# Nanobody substitutions against aminopyrimidine aminohydrolase

The target was aminopyrimidine aminohydrolase, or possibly one domain of it. Its site was a largely helical surface mixing aromatic, small and polar side chains. The binder was a 116-residue nanobody, numbered sequentially rather than by an antibody scheme.

Target sequence: MSFSADLGAKHKDLFESFWAHPFLRGLHDGTLPRECVIHYVGQDHQYLNAFIRCYGLGVARSPDRRWMAWFNEQIRFLLEDEQHPHHVMCEAVGISYDDVRQEDLVPSAQAYVNHMELCARDSLPVLMAGLLPCPWTYIWACTRAMSEDPPANDNPFHGWWAFYATDEVQNLLAEFQRGVDELAERASPSERDRMARAFERSCHHEVRFWEMAWSLESWTPPRGKTMIGTAH

Starting nanobody: EVKLVESGGGLVQPGGSLRLSCAASGSLLLLLITGWYRQTPGKQRDLVADILSGGRTNYGDSVKGRFTISRDNTKNTVYLQMNSLKPEDTAVYYCYGQGWFGEEYWGQGTQVTVSS

The predicted pose of the binder on its target:
């Protein structure tokens, strides 16, 4: 079993938590509230800007032109193609993606960006391992849905599911996994351990990103209970 | 769980053609990578060809240009078209699949013999 496959298997419970999250269930059944969509798209737009910058650092750390070309294609994909799911989500709730307000990252989204930036400062192998869970969770969940329980054709979010289940994105993921495996083969035991921790941490951040959007997280302290009580 | 069953092996003369099929008991969408390996007695299994779930293909050097792998998700079947067969292609051919979390699936193997 390859290095990336071992990481996926070890953290499959986090992938299942991602799958089961109410945000993703709301996308699947067409019931996701408008305010959750707006919050998610605004945060994800800013998050993807950071992801693109991390790919730029990947170019700078590439050992050869094959790696440079691969990172260049990932940057192109995020700048050109990845906006389509945002357009689908915004149209589903009657807004334009172009009109989505650009707010600063909220705590959970900022924490994920900070994690990716730390991975980028570590090494190329650690960066790649830290970036891998994002595309893997989305493509796996959407391919699983299309295989086992497709969203209805008249679900306004259907296009979001379809985007992450295409042949192109599946090939992209497999190439990403092969790239991580190639780097892990040459990495020291210490670097492989840091790769594994980076991957695990990113899996947790994926689930927290859904929760951020679902709970409408902000910098404002949680409402409701007392300052010493349980807060959502 | 996925079970892989090969068919289409047999005896063929040099220069001939053969088509191998691998039927999956579950959806091929559960497999990120599918392909074919071959093994001669006393040697390790060598990659013949693989195909990603999105259709991108990869071939071993000794078969490039002569063999074609394809995947039909609606029939849950992976095919290996083998043309211009040589005696060196004689081996047991194994269907291989890798799941999304590194689950490995192997078929039982089918014998291909290229001999006059």
């Amino acid at each position: 079993m390859s290095f990336s496959a071992d990481l996926g298997a070890k953290h499959k419970d986090l992938f299942e938590s991602f799958w089961a999250h109410p945000f993703l269930r709301g996308l699947h059944d067409g019931t996701l509230p408008r305010e959750c969509v707006i919050h998610y798209v605004g945060q994800d737009h800013q998050y993807l800007n950071a992801f693109i910058r991390c790919y730029g650092l990947g170019v700078a750390r590439s050992p050869d032109r094959r790696w440079m070309a691969w990172f260049n294609e990932q940057i192109r994909f995020l700048l050109e193609d990845e906006q389509h799911p945002h357009h689908v989500m915004c149209e589903a709730v009657g807004i334009s993606y172009d009109d989505v307000r650009q707010e600063d990252l909220v705590p959970s989204a900022q924490a994920y960006v900070n994690h990716m930036e730390l991975c980028a400062r570590d090494s190329l192998p650690v960066l790649m391992a830290g970036l891998l869970p994002c595309p893997w969770t989305y493509i796996w969940a959407c391919t699983r849905a299309m295989s086992e329980d497709p969203p209805a054709n008249d679900n306004p979010f259907h296009g979001w599911w379809a985007f992450y289940a295409t042949d192109e994105v599946q090939n992209l993921l497999a190439e990403f996994q092969r790239g991580v495996d190639e780097l892990a083969e040459r990495a020291s035991p210490s670097e492989r351990d840091r790769m594994a921790r980076a991957f695990e941490r990113s899996c947790h951040h994926e689930v927290r990103f859904w929760e951020m959007a679902w709970s409408l997280e902000s910098w404002t302290p949680p409402r409701g209970k007392t300052m010493i009580g349980t807060a959502h | 769980e996925v079970k892989l069953v090969e068919s289409g092996g047999g005896l063929v003369q040099p220069g001939g053609s053969l088509r191998l099929s691998c039927a999956a008991s579950g959806s091929l969408l559960l497999l990120l990578i599918t392909g074919w390996y071959r093994q001669t007695p006393g040697k390790q299994r060598d990659l013949v060809a693989d195909i990603l779930s999105g259709g991108r293909t990869n071939y071993g050097d000794s078969v490039k240009g002569r063999f074609t792998i394809s995947r039909d998700n609606t029939k849950n079947t992976v095919y290996l078209q083998m043309n211009s067969l040589k005696p060196e292609d004689t081996a047991v051919y194994y269907c291989y699949g890798q799941g999304w979390f590194g689950e490995e699936y192997w078929g039982q193997g089918t014998q291909v013999t290229v001999s006059s």

All structures and binding changes here came from a computational model, and none was measured.

At the start, the binder's CDR3 placed W100 against target I139, W140, T143 and L173, and F101 against target G8, A9, K12, F15 and W140. In CDR2, D50 and R56 formed salt bridges with target R178 and E175, respectively, while CDR1's L32 rested on target A174. Each variant was built on the baseline, the best design up to that point.

## G54S, G55Y and F101L

With G54S, G55Y and F101L together, predicted affinity fell. In CDR2, G54 had made a backbone hydrogen bond to target N171, which G55 only grazed. The variant had no reliable pose, and the cost could not be divided between crowding these glycines and losing the F101 ring.

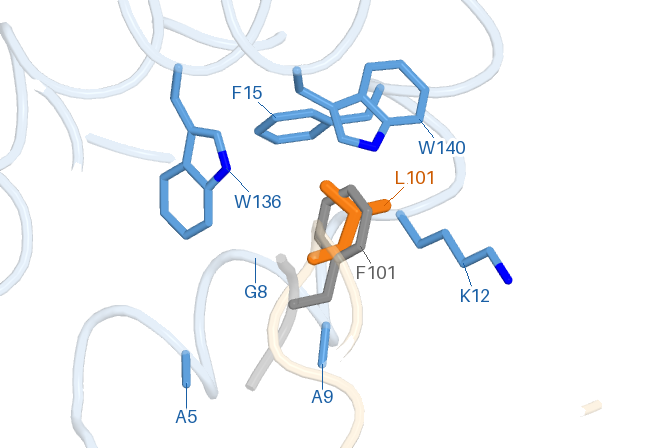
F101L near target K12, F15 and W140, with the old side chain gray, the new one orange and target residues blue. Throughout, dashed lines are the polar contacts of just the one model drawn; the text goes by what most predictions agree on, which may be fewer bonds.

## L30K, F101I and G102P

The combination of L30K, F101I and G102P was predicted to be very harmful. CDR1's L30 had only brushed target E148, and CDR3's G102 target M1 and A5. No dependable complex emerged. Proline may have constrained the loop, but the added charge or lost ring could also have mattered.

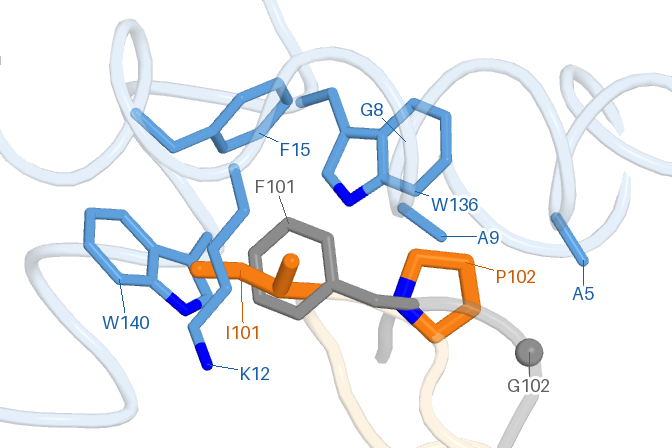
F101I and G102P beside target A5, A9, K12 and F15.

## W100F

W100F raised predicted affinity and became the baseline. Phenylalanine kept tryptophan's packing on target I139, W140, T143 and L173 and added a backbone hydrogen bond to target W136. Binder L32 gained contact with target L173, while binder S53 stopped packing on target Q170. The smaller ring may have let the loop settle closer.

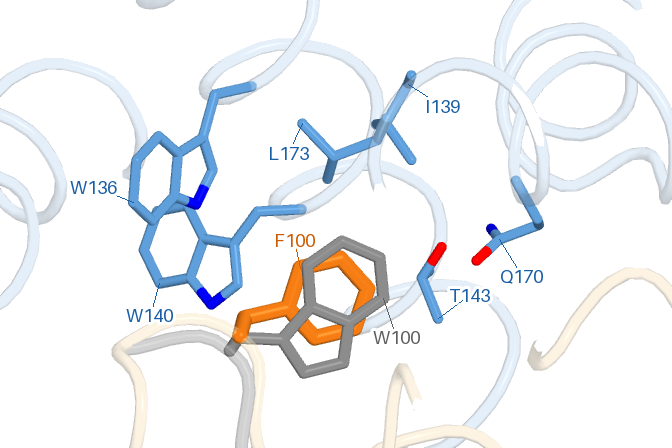
W100F among target W136, I139, W140, T143 and L173.

## R56T

R56T, in CDR2, was predicted to be helpful and was carried forward. Arginine had formed a salt bridge with target E175 and a backbone hydrogen bond to target N171. Threonine gave up E175 but still hydrogen-bonded to N171, suggesting that a short polar side chain was enough here.

CDR1 also adjusted. Binder L29 moved from target S147 to pack and hydrogen-bond with target Q170, binder L30 took over S147, and binder L32 left target A174.

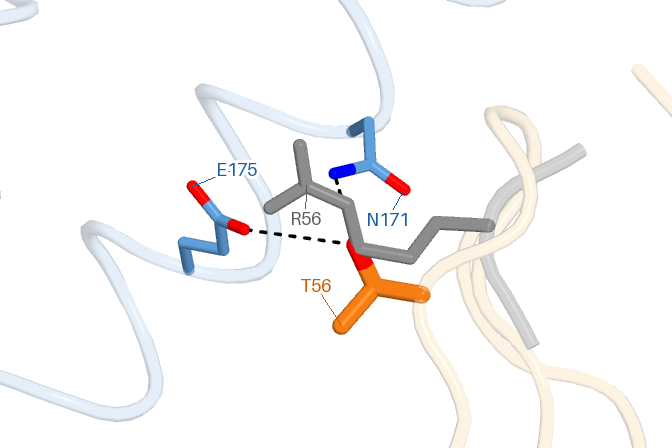
R56T with target N171 and E175.

## F100I

Predicted affinity fell sharply with F100I. The phenylalanine had lain against target I139, W140, T143, Q170 and L173, whereas isoleucine gave no trustworthy pose. A branched aliphatic side chain was probably a poor replacement for a flat ring on this surface.

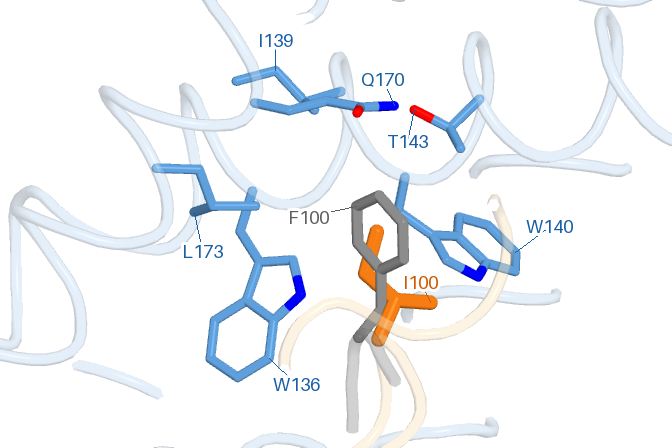
F100I near target I139, W140, T143, Q170 and L173.

## L32F, F100W and F101A

Made together, L32F, F100W and F101A raised predicted affinity, and all three entered the baseline. The pose shifted. F32 kept leucine's contacts with target Q170 and L173 and added A174. W100 retained target T143, Q170 and the backbone bond to W136, but lost I139, W140 and L173. A101 gave up packing on target G8, W136 and W140, kept K12 and F15, and formed a backbone-to-backbone hydrogen bond with target A9.

Elsewhere, binder Q98 gained packing on target A5 and a hydrogen bond to Q177, and binder T56 packed on target N171. Binder L29 and L30 lost their holds on target Q170 and S147. This variant alone could not apportion the credit.

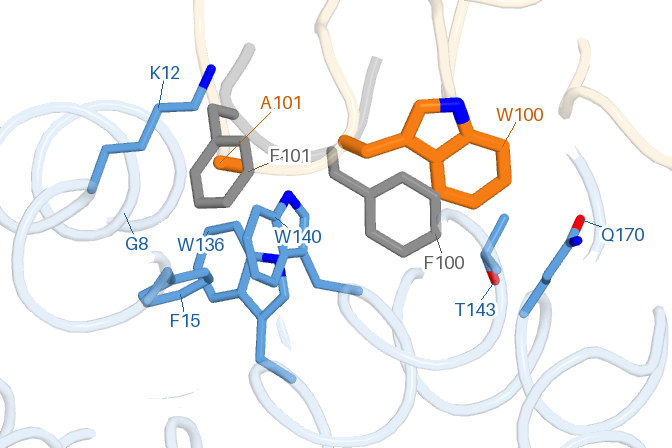
F101A and F100W with target K12, F15, W136, T143 and Q170.

## W100F alongside F32 and A101

This time W100F was predicted to be very harmful. Phenylalanine kept target T143 and the backbone bond to W136, but traded Q170 for W140. Binder Q98 lost its hydrogen bond to target Q177, although binder S53 gained one to Q170. The preferred ring size apparently depended on its neighbors, with tryptophan better suited to the shifted pose.

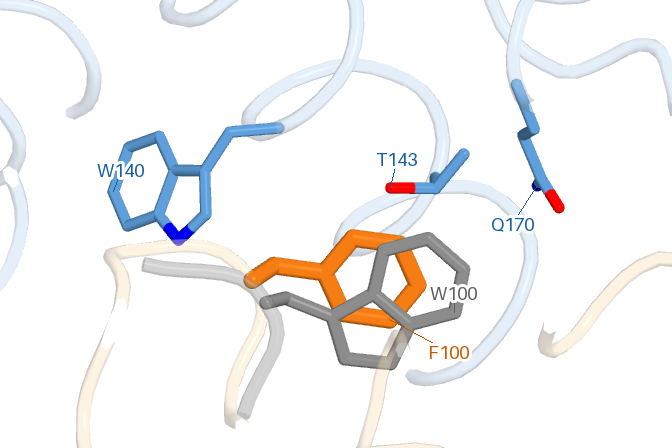
W100F beside target W140, T143 and Q170.

## G102Y

G102Y caused a large fall in predicted affinity. The CDR3 glycine had only lightly touched target A5, A9 and W136, and with tyrosine the model found no convincing placement. The light contact may have concealed a space too narrow for a ring.

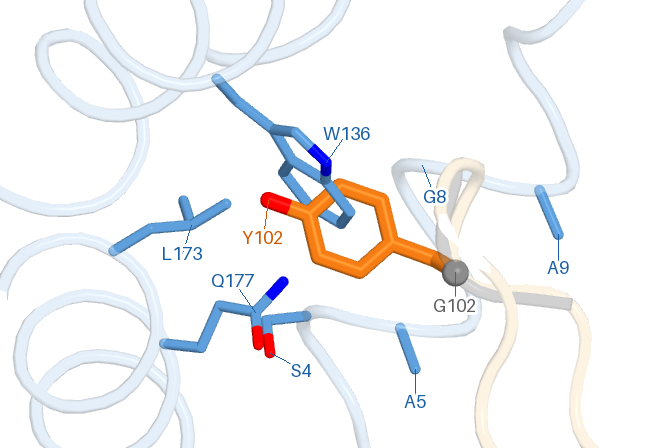
G102Y laid onto the baseline's pose, near target A5, A9, W136 and Q177.

## F32W

Predicted affinity dropped steeply with F32W in CDR1. Tryptophan kept target Q170, L173 and A174 and added Q177, while binder S53 gained a hydrogen bond to target Q170. These contacts did not explain the loss, though the larger ring may have fitted with strain.

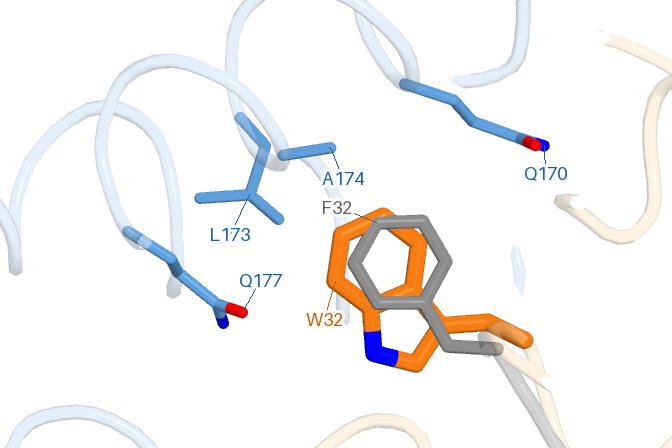
F32W against target Q170, L173, A174 and Q177.

## A101F

Restoring phenylalanine through A101F was predicted to be strongly harmful. The ring added packing on target G8, A9 and W140, but the backbone bond to A9 disappeared. Binder Q98 lost target A5 and Q177, and binder W100 exchanged target Q170 for W140. Binder L29 regained target S147, and binder S53 bonded to target Q170. Alanine's small size probably allowed the close backbone approach on which the shifted pose relied.

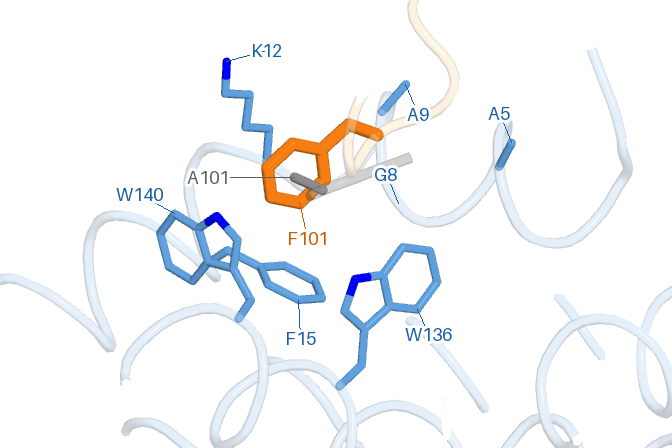
A101F near target G8, A9, K12, F15 and W140.

## F32G

F32G lowered predicted affinity greatly. It removed the side chain that had covered target Q170, L173 and A174, and no reliable pose remained. Lost nonpolar packing and a looser CDR1 were both plausible causes.

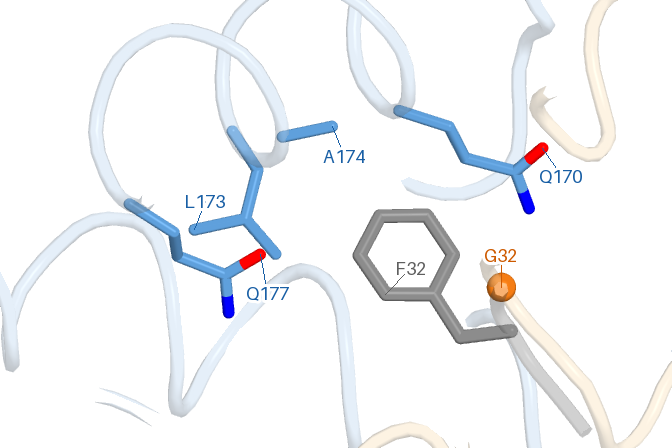
F32G opposite target Q170, L173 and A174.

## F32I

F32I was also predicted to be very harmful, leaving the binding geometry uncertain. Isoleucine preserved hydrophobicity, but its branch next to the backbone may have kept it from lying across target Q170, L173 and A174 as phenylalanine had.

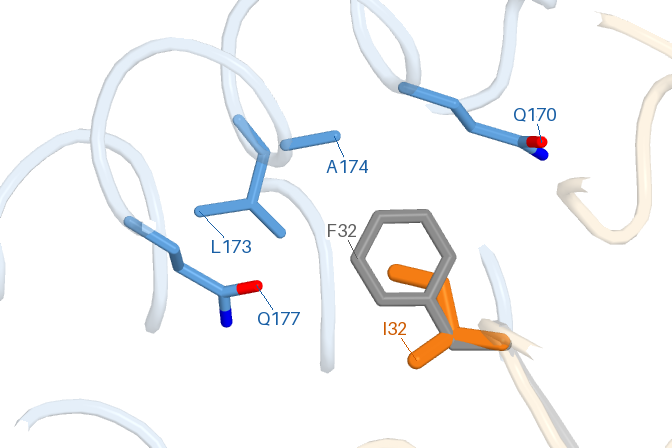
F32I laid onto the baseline's pose, beside target Q170, L173 and A174.

## F32H

With F32H, predicted affinity fell a long way, and the complex could not be modelled dependably. Histidine offered a ring, but a smaller and more polar one, which probably suited the nonpolar target residues L173 and A174 less well.

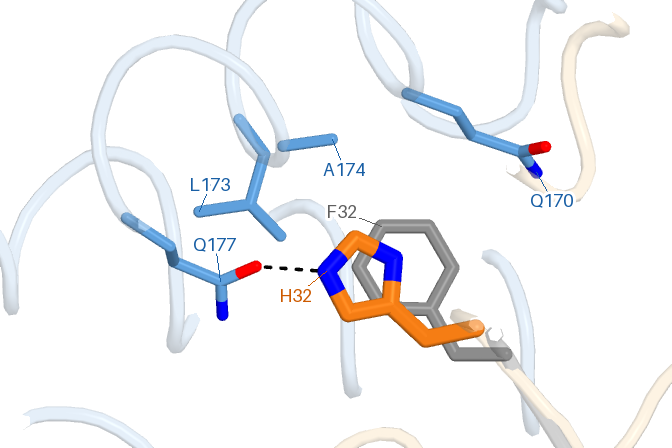
F32H facing target Q170, L173, A174 and Q177.

## G102T

G102T was predicted to be severely harmful and yielded no credible pose. Threonine was much smaller than tyrosine, yet it may still have crowded the gap beside target A5, A9 and W136, or resisted a backbone shape open to glycine.

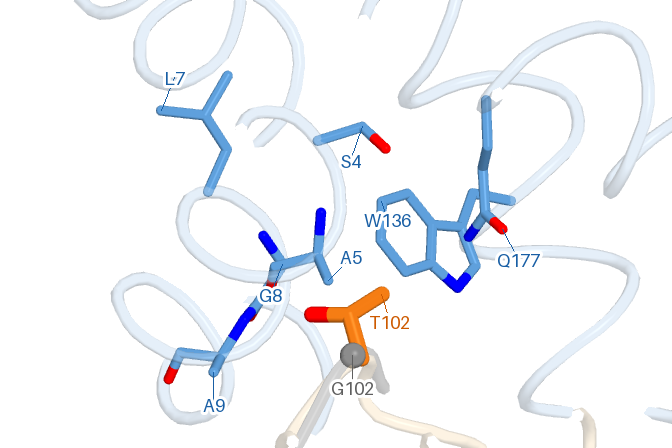
G102T laid onto the baseline's pose, near target A5, G8, A9 and W136.

## T56Q, Y96V and G102K

Predicted affinity fell heavily when T56Q, Y96V and G102K were combined. T56 had packed and hydrogen-bonded with target N171, whereas Y96, at the base of CDR3, had made no lasting target contact. No pose was well supported. Replacing G102 was a likely contributor, given the other results there, but it was not isolated.

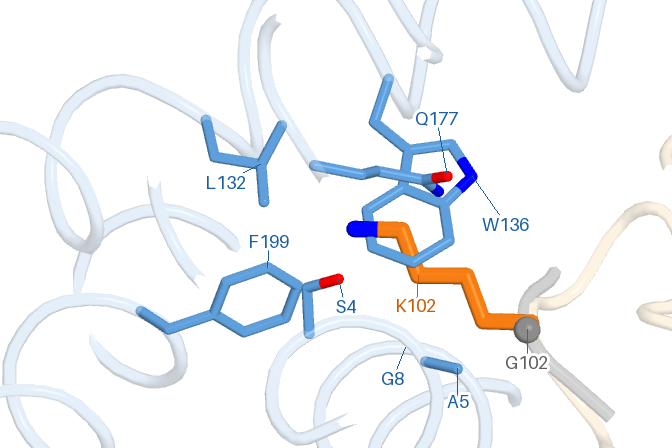
G102K laid onto the baseline's pose, near target A5, L132, W136 and F199.

## F32Y, Y96L and A101D

Together, F32Y, Y96L and A101D were predicted to be very harmful, and the interface was left unresolved. Tyrosine added a hydroxyl to the ring that had covered target L173 and A174. Aspartate brought a charge where alanine had met target K12 and F15. Either could have hurt, as could an indirect effect of Y96L on the loop.

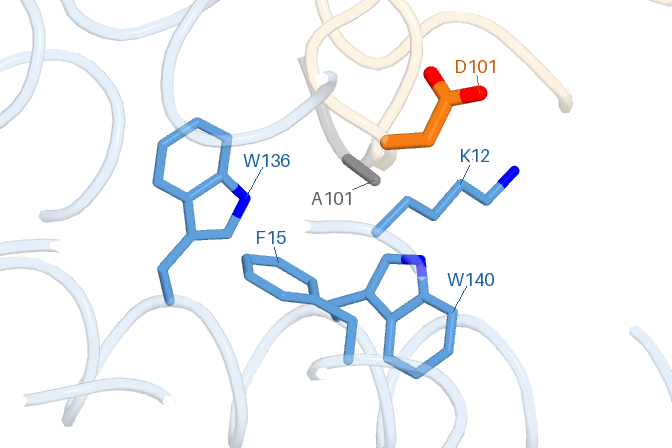
A101D laid onto the baseline's pose, beside target K12, F15, W136 and W140.

## G102A

G102A sharply reduced predicted affinity. A single methyl group near target A5, A9 and W136 was enough to leave the nanobody without a reliable placement. This suggested a need for glycine itself, for either clearance or backbone freedom.

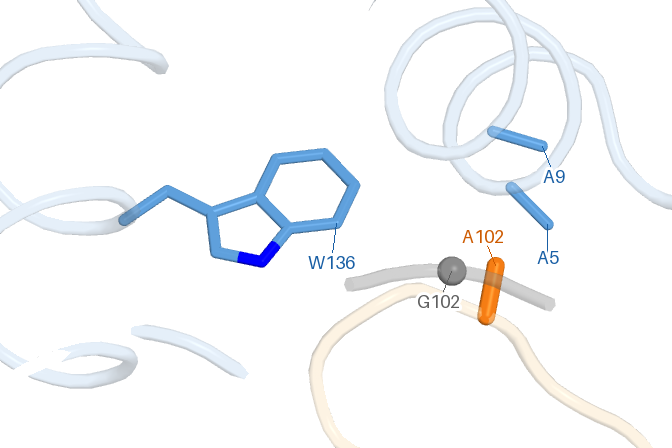
G102A with target A5, A9 and W136.

## What the predictions favored

The best design came from the variant combining L32F, F100W and F101A. It differed from the start by L32F, R56T and F101A, with W100 restored. Its predicted affinity was far higher, and its interface was modelled with confidence.

Final nanobody: EVKLVESGGGLVQPGGSLRLSCAASGSLLLLFITGWYRQTPGKQRDLVADILSGGTTNYGDSVKGRFTISRDNTKNTVYLQMNSLKPEDTAVYYCYGQGWAGEEYWGQGTQVTVSS

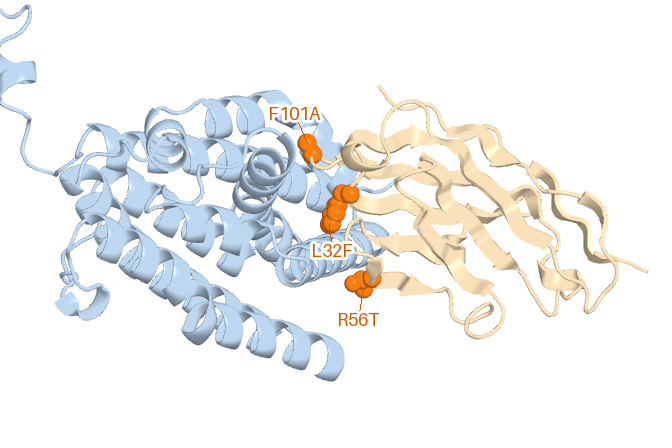
The whole final complex, with the target pale blue, the binder pale orange and side chains that differ from the start as orange spheres.

On the target surface spanning Q170 to A174, the predictions favored phenylalanine at binder position 32, with L52 packing alongside and a short polar T56 bonded to target N171. In CDR3, they favored an aromatic residue at 100, specifically tryptophan when paired with F32 and A101. A small alanine at 101 and glycine at 102 suited the close approach to target A9.

Polar residues completed the modelled interface. Binder Q98 hydrogen-bonded to target Q177, binder E103 formed a salt bridge with target K12, and binder E104 bonded to the backbone of target S2, although none of these was varied.

In this pose, the predictions argued against any side chain at 102, a bulky ring at 101, a smaller ring at 100, and a larger, more polar, beta-branched or absent side chain at 32.